# Changing a minibinder against a Shinella Rrf2 regulator

The target is an Rrf2 family transcriptional regulator from Shinella.

Target sequence: MKRNSRLSAVLHALMHMAEREAPMTSDDLALCLDTNAVVVRRTMAGLREAGIVQSGRGHGGGWHFARPLADISLLDIYNALGEPIVFQIGPATEMPGCVVEQSVNRVIGEALKDAEAILMARFAGTTLADLAADFRVAAKRCRADTG

Starting binder: GLSEEIAKAIQKEYISIIKALAEKFREARKNGASDETLKNIIKEIDTTLDALLELNANNPDLNDTELFKEFEKFYKDLDDETEDFLDEAAEEQQ

The predicted pose of the binder on its target:
């Protein structure tokens, strides 16, 4: 599984938080995402260290955003997750090979660097506020089963 | 199979390490260790937890073991405790 799946899961958690007016606990998020609370707690701790979210005081205060959604870019989240590898096509090694292999690896590496720069620029230009408008319909399904 | 039993054994070891580190954190905090020392122990806990969660991601049945369910409850208390410390340390820097 590519690390893009992790980014998608984190963004889904953050969009559930954005939809609610009250903080969400790790247990609440785990239920919405059909995963365990330990995974959620660890993920949210990383985002807290990056200054994206804060936990409420006490055991059960829940998670909320540390900054306005318009000030949090997808690039901020991508960096908080450890800059996951986007493309798997790249040089196998830096070990010497034939001249043809070295030239091919260099050309492909340069193309991937250019593509990655374009992607990061797009992430920097997209905020959680932009995503929240698109997510609003899907988030209603998470809350629909509360009696 | 055999690889499933190996994965369960590795899960048990990671959980044991986290519990030992939790005791180390509590003892160091009680004894007045520096914020840097306490933060380093938390970093060790986090590193081990990341390995445990990667193991479970590669072996999804491990999320349903009695051992991991007990760990979830243990970790909730530990996480609250380390968060309380980190909040206190951040206030001291204001």
């Amino acid at each position: 599984m590519k690390r893009n799946s992790r980014l998608s899961a984190v963004l889904h958690a953050l969009m559930h938080m954005a939809e609610r007016e009250a903080p969400m606990t790790s247990d609440d998020l785990a239920l919405c995402l059909d995963t365990n609370a330990v995974v959620v707690r660890r993920t949210m701790a990383g985002l807290r260290e990056a200054g994206i979210v804060q936990s409420g005081r006490g055991h059960g205060g829940g998670w909320h955003f540390a900054r306005p959604l318009a000030d949090i870019s997808l690039l901020d989240i991508y960096n908080a997750l450890g800059e996951p590898i986007v493309f798997q096509i790249g040089p196998a090694t830096e070990m010497p090979g034939c001249v043809v292999e070295q030239s091919v690896n260099r050309v492909i590496g340069e193309a991937l660097k250019d593509a990655e720069a374009i992607l990061m620029a797009r992430f920097a230009g997209t905020t959680l506020a932009d995503l929240a408008a698109d997510f609003r319909v899907a988030a209603k399904r998470c809350r629909a089963d509360t009696g | 199979g055999l690889s499933e039993e190996i994965a369960k054994a590795i899960q048990k070891e990671y959980i044991s390490i986290i519990k030992a580190l939790a005791e180390k954190f509590r003892e160091a905090r009680k004894n007045g260790a520096s914020d840097e020392t306490l933060k380093n122990i938390i970093k060790e806990i986090d590193t081990t937890l990341d390995a445990l969660l990667e193991l479970n991601a590669n072996n999804p049945d491990l999320n349903d073991t009695e051992l991991f369910k007990e760990f979830e409850k243990f970790y909730k208390d530990l996480d609250d405790e380390t968060e309380d410390f980190l909040d206190e340390a951040a206030e001291e820097q204001q």

All structures and binding effects described here are computed predictions, not laboratory measurements.

## D46Q and F68Q

After D46Q and F68Q, does the binder bind more or less avidly?

Result: Less avidly, the prediction suggests. In the starting binder, Asp46 forms a salt bridge with target Arg42, and Phe68 rests against target Asn36 and Val38. The glutamines remove a charge and a ring together, and no reliable pose emerges, so neither can be blamed alone. The starting design stays.

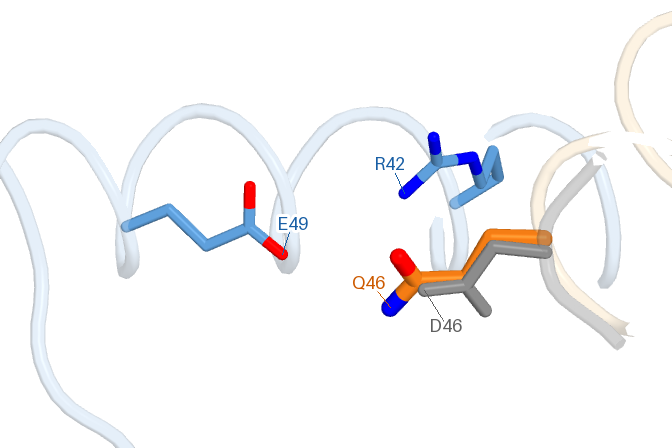
D46Q near target Arg42 and Glu49, with the old side chain gray, the new one orange and target residues blue. Throughout, dashed lines are the polar contacts of just the one model drawn; the text goes by what most predictions agree on, which may be fewer bonds.

## D87N

Does the D87N variant bind less well than the starting design?

Result: No, it is predicted to bind better. Neither side chain at this position in binder helix 4 touches the target steadily, so contacts leave the gain unexplained. Asn87 is carried forward.

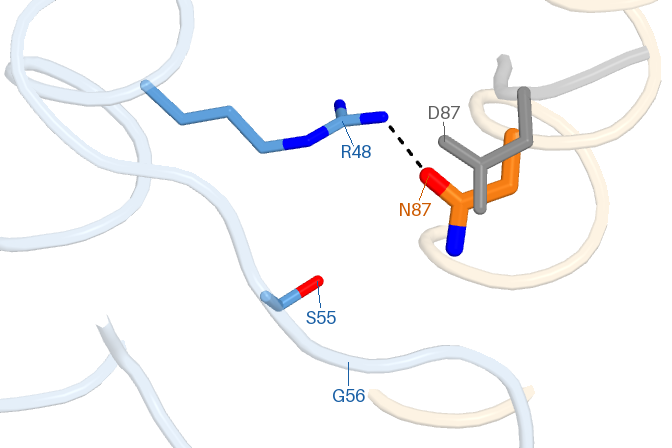
D87N near target Arg48, Ser55 and Gly56.

## N87E

Could N87E give the binder a tighter hold?

Result: No, the modelled hold is looser. Glu87 reaches target Gly58 and hydrogen-bonds to its backbone, while binder Lys76 loses contact with target Arg41. Both acids fare worse than asparagine, so negative charge may be unwelcome here. Asn87 stays.

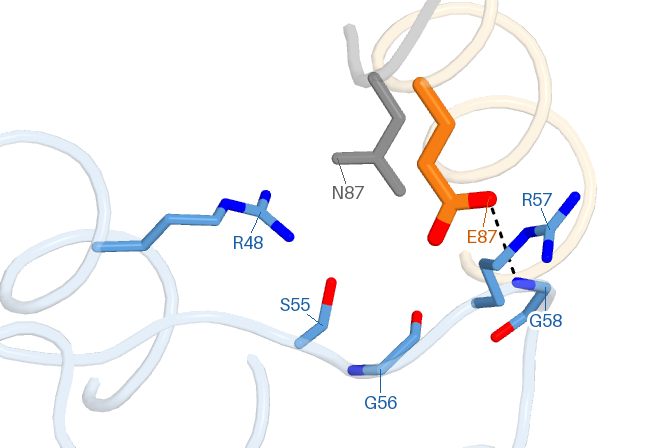
N87E near target Arg48, Ser55 and Gly58.

## F68W and Y75K

Is the F68W and Y75K variant worse at binding than the best design so far?

Result: Yes, far worse in the prediction, with no dependable pose. Binder Phe68 lay against target Asn36, and binder Tyr75 against target Val38 and Arg41. Tryptophan may crowd the site, or lysine may repel the arginine. Both changes are dropped.

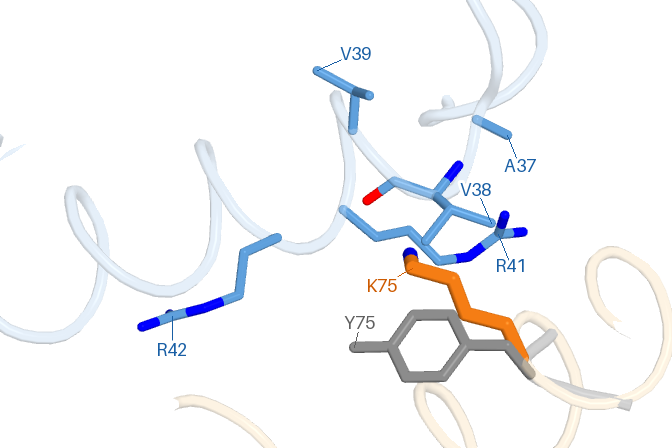
Y75K, overlaid on the earlier pose, near target Val38, Arg41 and Arg42.

## L49Y

Is the L49Y variant a stronger or weaker binder?

Result: Much weaker, as computed. Leu49, in binder helix 2, nestles against target Val38 and Arg42. With tyrosine, the binder cannot be placed reliably, perhaps because the ring is too large. Leu49 stays.

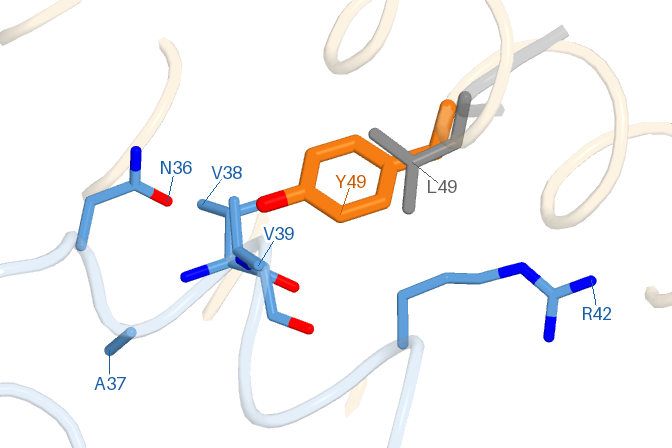
L49Y, overlaid on the earlier pose, near target Val38, Val39 and Arg42.

## E54M

Does the E54M variant bind more tightly or more loosely?

Result: Neither; predicted binding is about the same. Binder Glu54 only grazes target Arg3, and methionine finds no lasting partner. Elsewhere, binder Phe68 and Phe71 gain contact with target Val38, while binder Asp46 nears the like-charged target Glu49. The change is not kept.

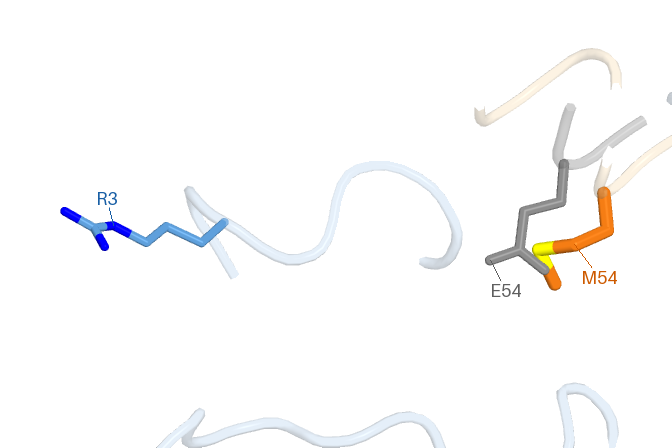
E54M near target Arg3.

## E83H

After E83H, is binding more or less avid?

Result: Less avid, according to the prediction. Glu83, in binder helix 4, leans on target Arg48 and forms a salt bridge with it. Histidine yields no trustworthy pose, and may offer neither the charge nor the flexibility to suit that arginine. Glu83 stays.

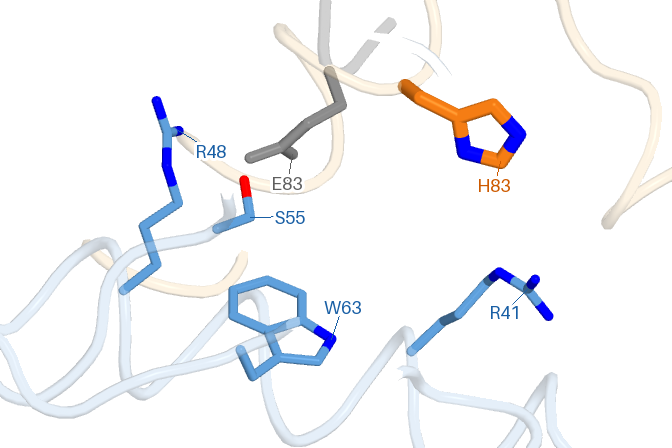
E83H, overlaid on the earlier pose, near target Arg48, Ser55 and Trp63.

## D50E

Does the D50E variant bind less well than the best design so far?

Result: Yes, it is expected to bind less well. Glutamate keeps binder Asp50's salt bridge with target Arg42 and adds packing against it. Those contacts do not explain the decline, though the longer side chain may fit awkwardly. Asp50 stays.

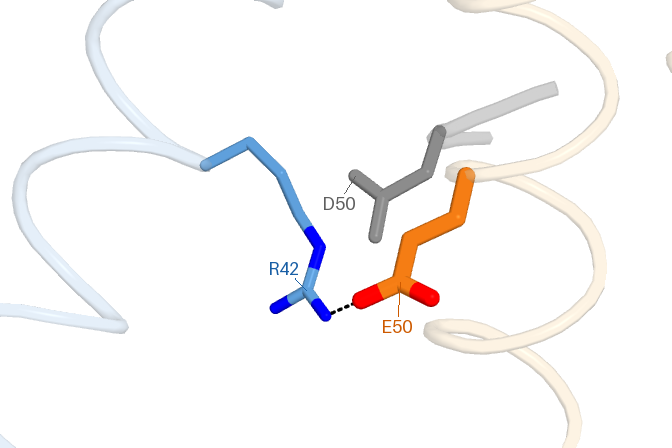
D50E near target Arg42.

## A57Y

Could A57Y tighten the binder's hold?

Result: No, the modelled hold stays similar. Ala57, in binder helix 2, has no steady partner, whereas tyrosine reaches target Lys2. This contact at the tip of the target's chain apparently adds little, and Ala57 stays.

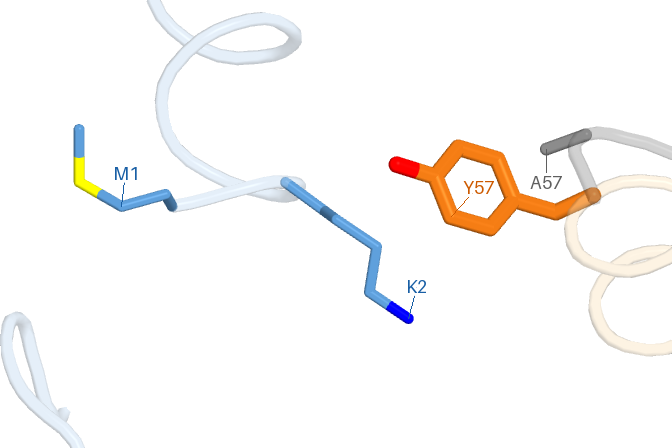
A57Y near target Met1 and Lys2.

## A90E

Is the A90E variant worse at binding?

Result: No, its predicted binding is comparable. Position 90 lies toward the end of binder helix 4, where neither alanine nor glutamate engages the target steadily. The change is set aside.

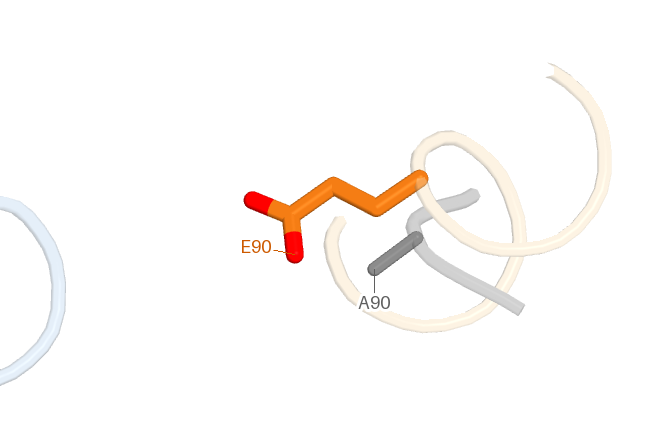
A90E, with no target residue close enough to draw.

## F68S

Is the F68S variant stronger or weaker than the best design so far?

Result: Weaker, by prediction, and its pose is uncertain. Small, polar serine probably cannot replace the broad surface that binder Phe68 presents to Asn36 in a target loop. Phe68 stays.

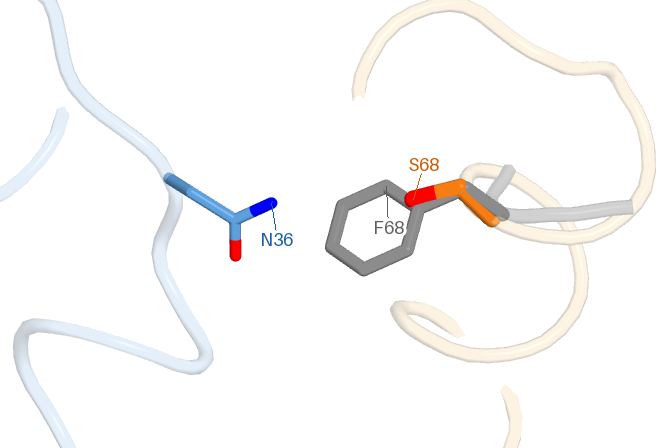
F68S near target Asn36.

## E83D

Does the E83D variant bind more tightly or more loosely?

Result: Neither; it is expected to bind about as well. The shorter acid keeps the salt bridge with target Arg48, loses the packing against it and gains a hydrogen bond to target Ser55. The trade appears even, and binder Glu83 stays.

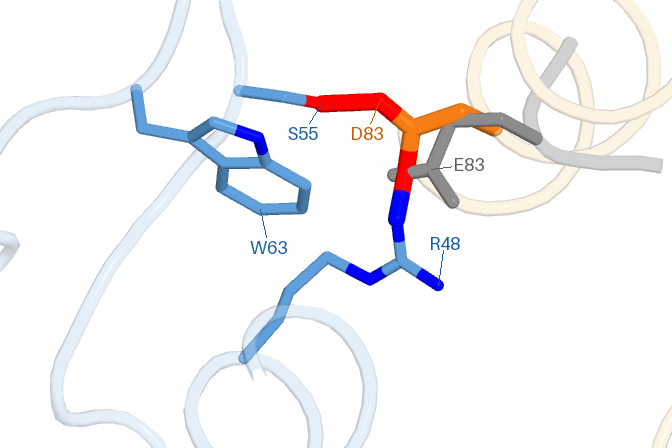
E83D near target Arg48, Ser55 and Trp63.

## D50N

After D50N, does the binder bind more or less avidly?

Result: Less avidly, as modelled, with no convincing pose. Asparagine resembles binder Asp50 in size but lacks the charge for a salt bridge with target Arg42. Together with D50E, this suggests that both charge and length matter. Asp50 stays.

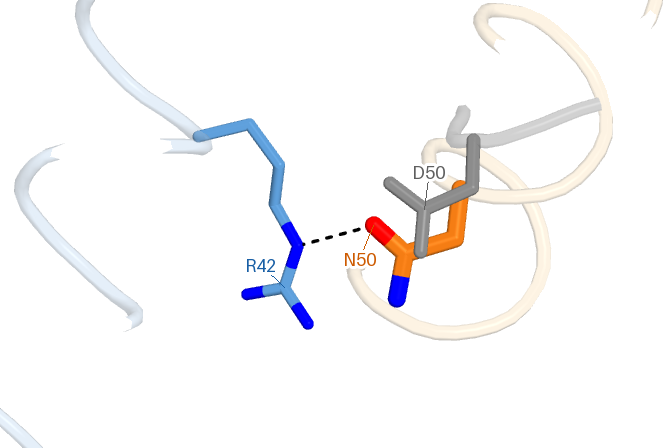
D50N near target Arg42.

## D79F

Does the D79F variant bind less well than the best design so far?

Result: No, it is predicted to bind far better. Asp79, in binder helix 4, touches target Arg41 and forms a salt bridge with it. Phenylalanine gives up the bridge but still lies against Arg41, and also reaches target Ala45 and Trp63. Binder Phe68 and Phe71 gain contact with target Val38 too. Covering this largely nonpolar patch seems worth more than the charge pair. Phe79 is carried forward.

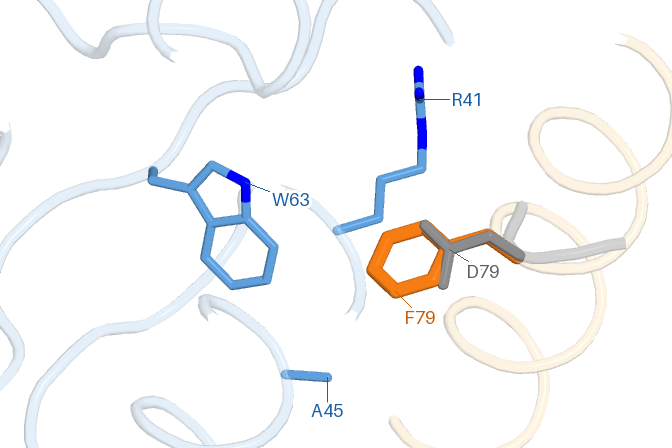
D79F near target Arg41, Ala45 and Trp63.

## F79W

Could F79W give the binder a tighter hold?

Result: No, the computed hold is looser. Tryptophan touches the same target residues, Arg41, Ala45 and Trp63, but binder Phe68 and Phe71 lose contact with target Val38. The larger ring may nudge the helix out of place. Phe79 stays.

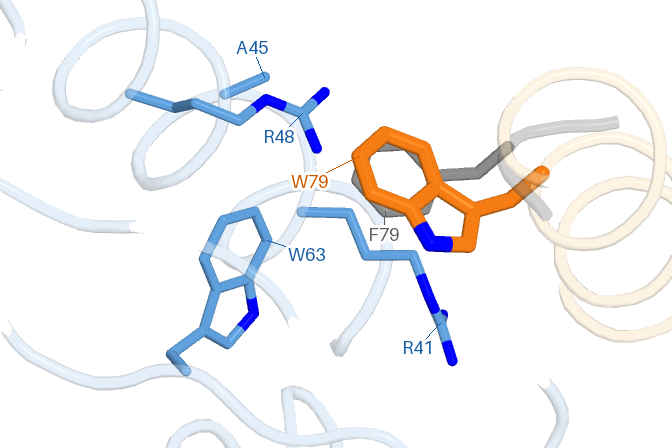
F79W near target Arg41, Ala45 and Trp63.

## L49V and E83M

Is the L49V and E83M variant worse at binding than the best design so far?

Result: No, it is better in the prediction. Binder Val49 keeps leucine's contact with target Arg42 but loses target Val38. Binder Met83 trades the salt bridge with target Arg48 for packing against Arg48 and Trp63, plausibly extending the nonpolar patch. Binder Asn87 and the backbone of binder Leu86 now hydrogen-bond to Arg48, and binder Lys76 gains a salt bridge with target Asp27. Neither change is tested alone, so the credit cannot be divided. Both are carried forward.

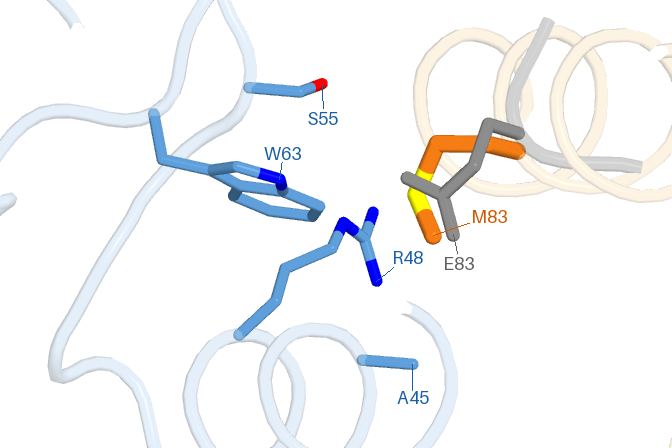
E83M near target Arg48, Ser55 and Trp63.

## F79L

Is the F79L variant a stronger or weaker binder?

Result: Far weaker, as predicted. Leucine still touches target Arg41 and Ala45 but misses Trp63, and binder Asp46 loses its salt bridge with target Arg42. Hydrophobicity alone seems insufficient: leucine appears too short and tryptophan too bulky. Phe79 stays.

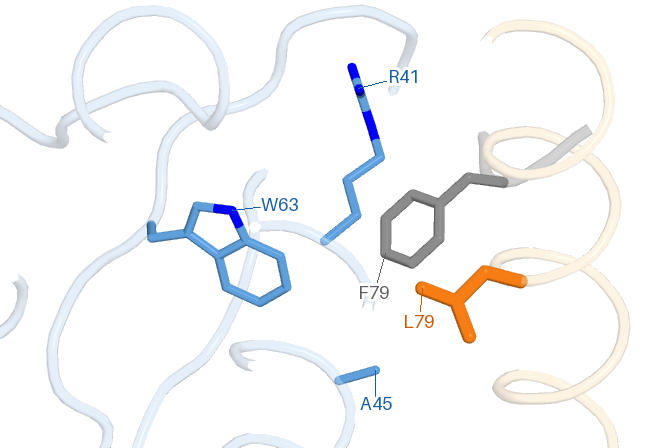
F79L near target Arg41, Ala45 and Trp63.

## What the target wants

The best design overall carries L49V, D79F, E83M and D87N. It is predicted to bind far better than the starting design, with a confidently modelled interface.

Final binder: GLSEEIAKAIQKEYISIIKALAEKFREARKNGASDETLKNIIKEIDTTVDALLELNANNPDLNDTELFKEFEKFYKDLFDETMDFLNEAAEEQQ

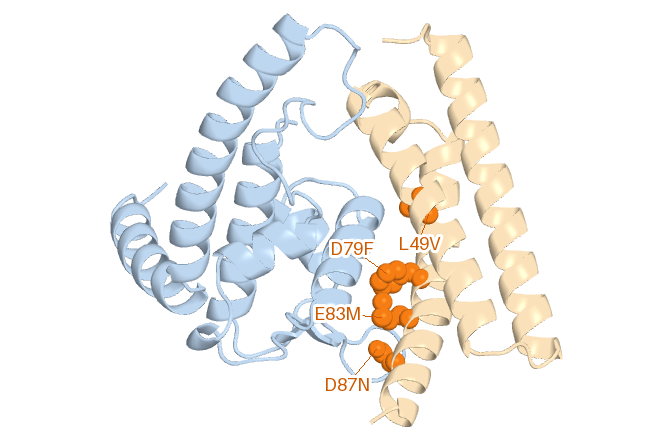
The final complex, with the target pale blue, the binder pale orange and changed side chains as orange spheres.

On binder helix 2, the predictions favor Asp46 and Asp50 facing target Arg42, with the clearest evidence for aspartate at 50. Compact nonpolar side chains, Val49 and Leu53, lie against the same arginine.

On binder helix 4, they favor keeping Phe68, Phe71 and Tyr75 around target Val38, alongside Glu72, while Lys76 pairs with target Asp27. The largest predicted gain comes from phenylalanine at 79, spanning target Arg41, Ala45 and Trp63. Position 83 accepts either acid or, at least together with Val49, methionine against target Arg48 and Trp63. Neutral Asn87 finishes the interface with hydrogen bonds to target Arg48 and Ser55.

The predictions argue against tyrosine at binder position 49, glutamate or asparagine at 50, serine at 68, histidine at 83 and acids at 87. At 79, aspartate, leucine and tryptophan all trail phenylalanine. The changes tried at 54, 57 and 90 make little difference. Although this target surface is rich in arginine, the models favor an acid in some places and a well-fitted nonpolar side chain in others.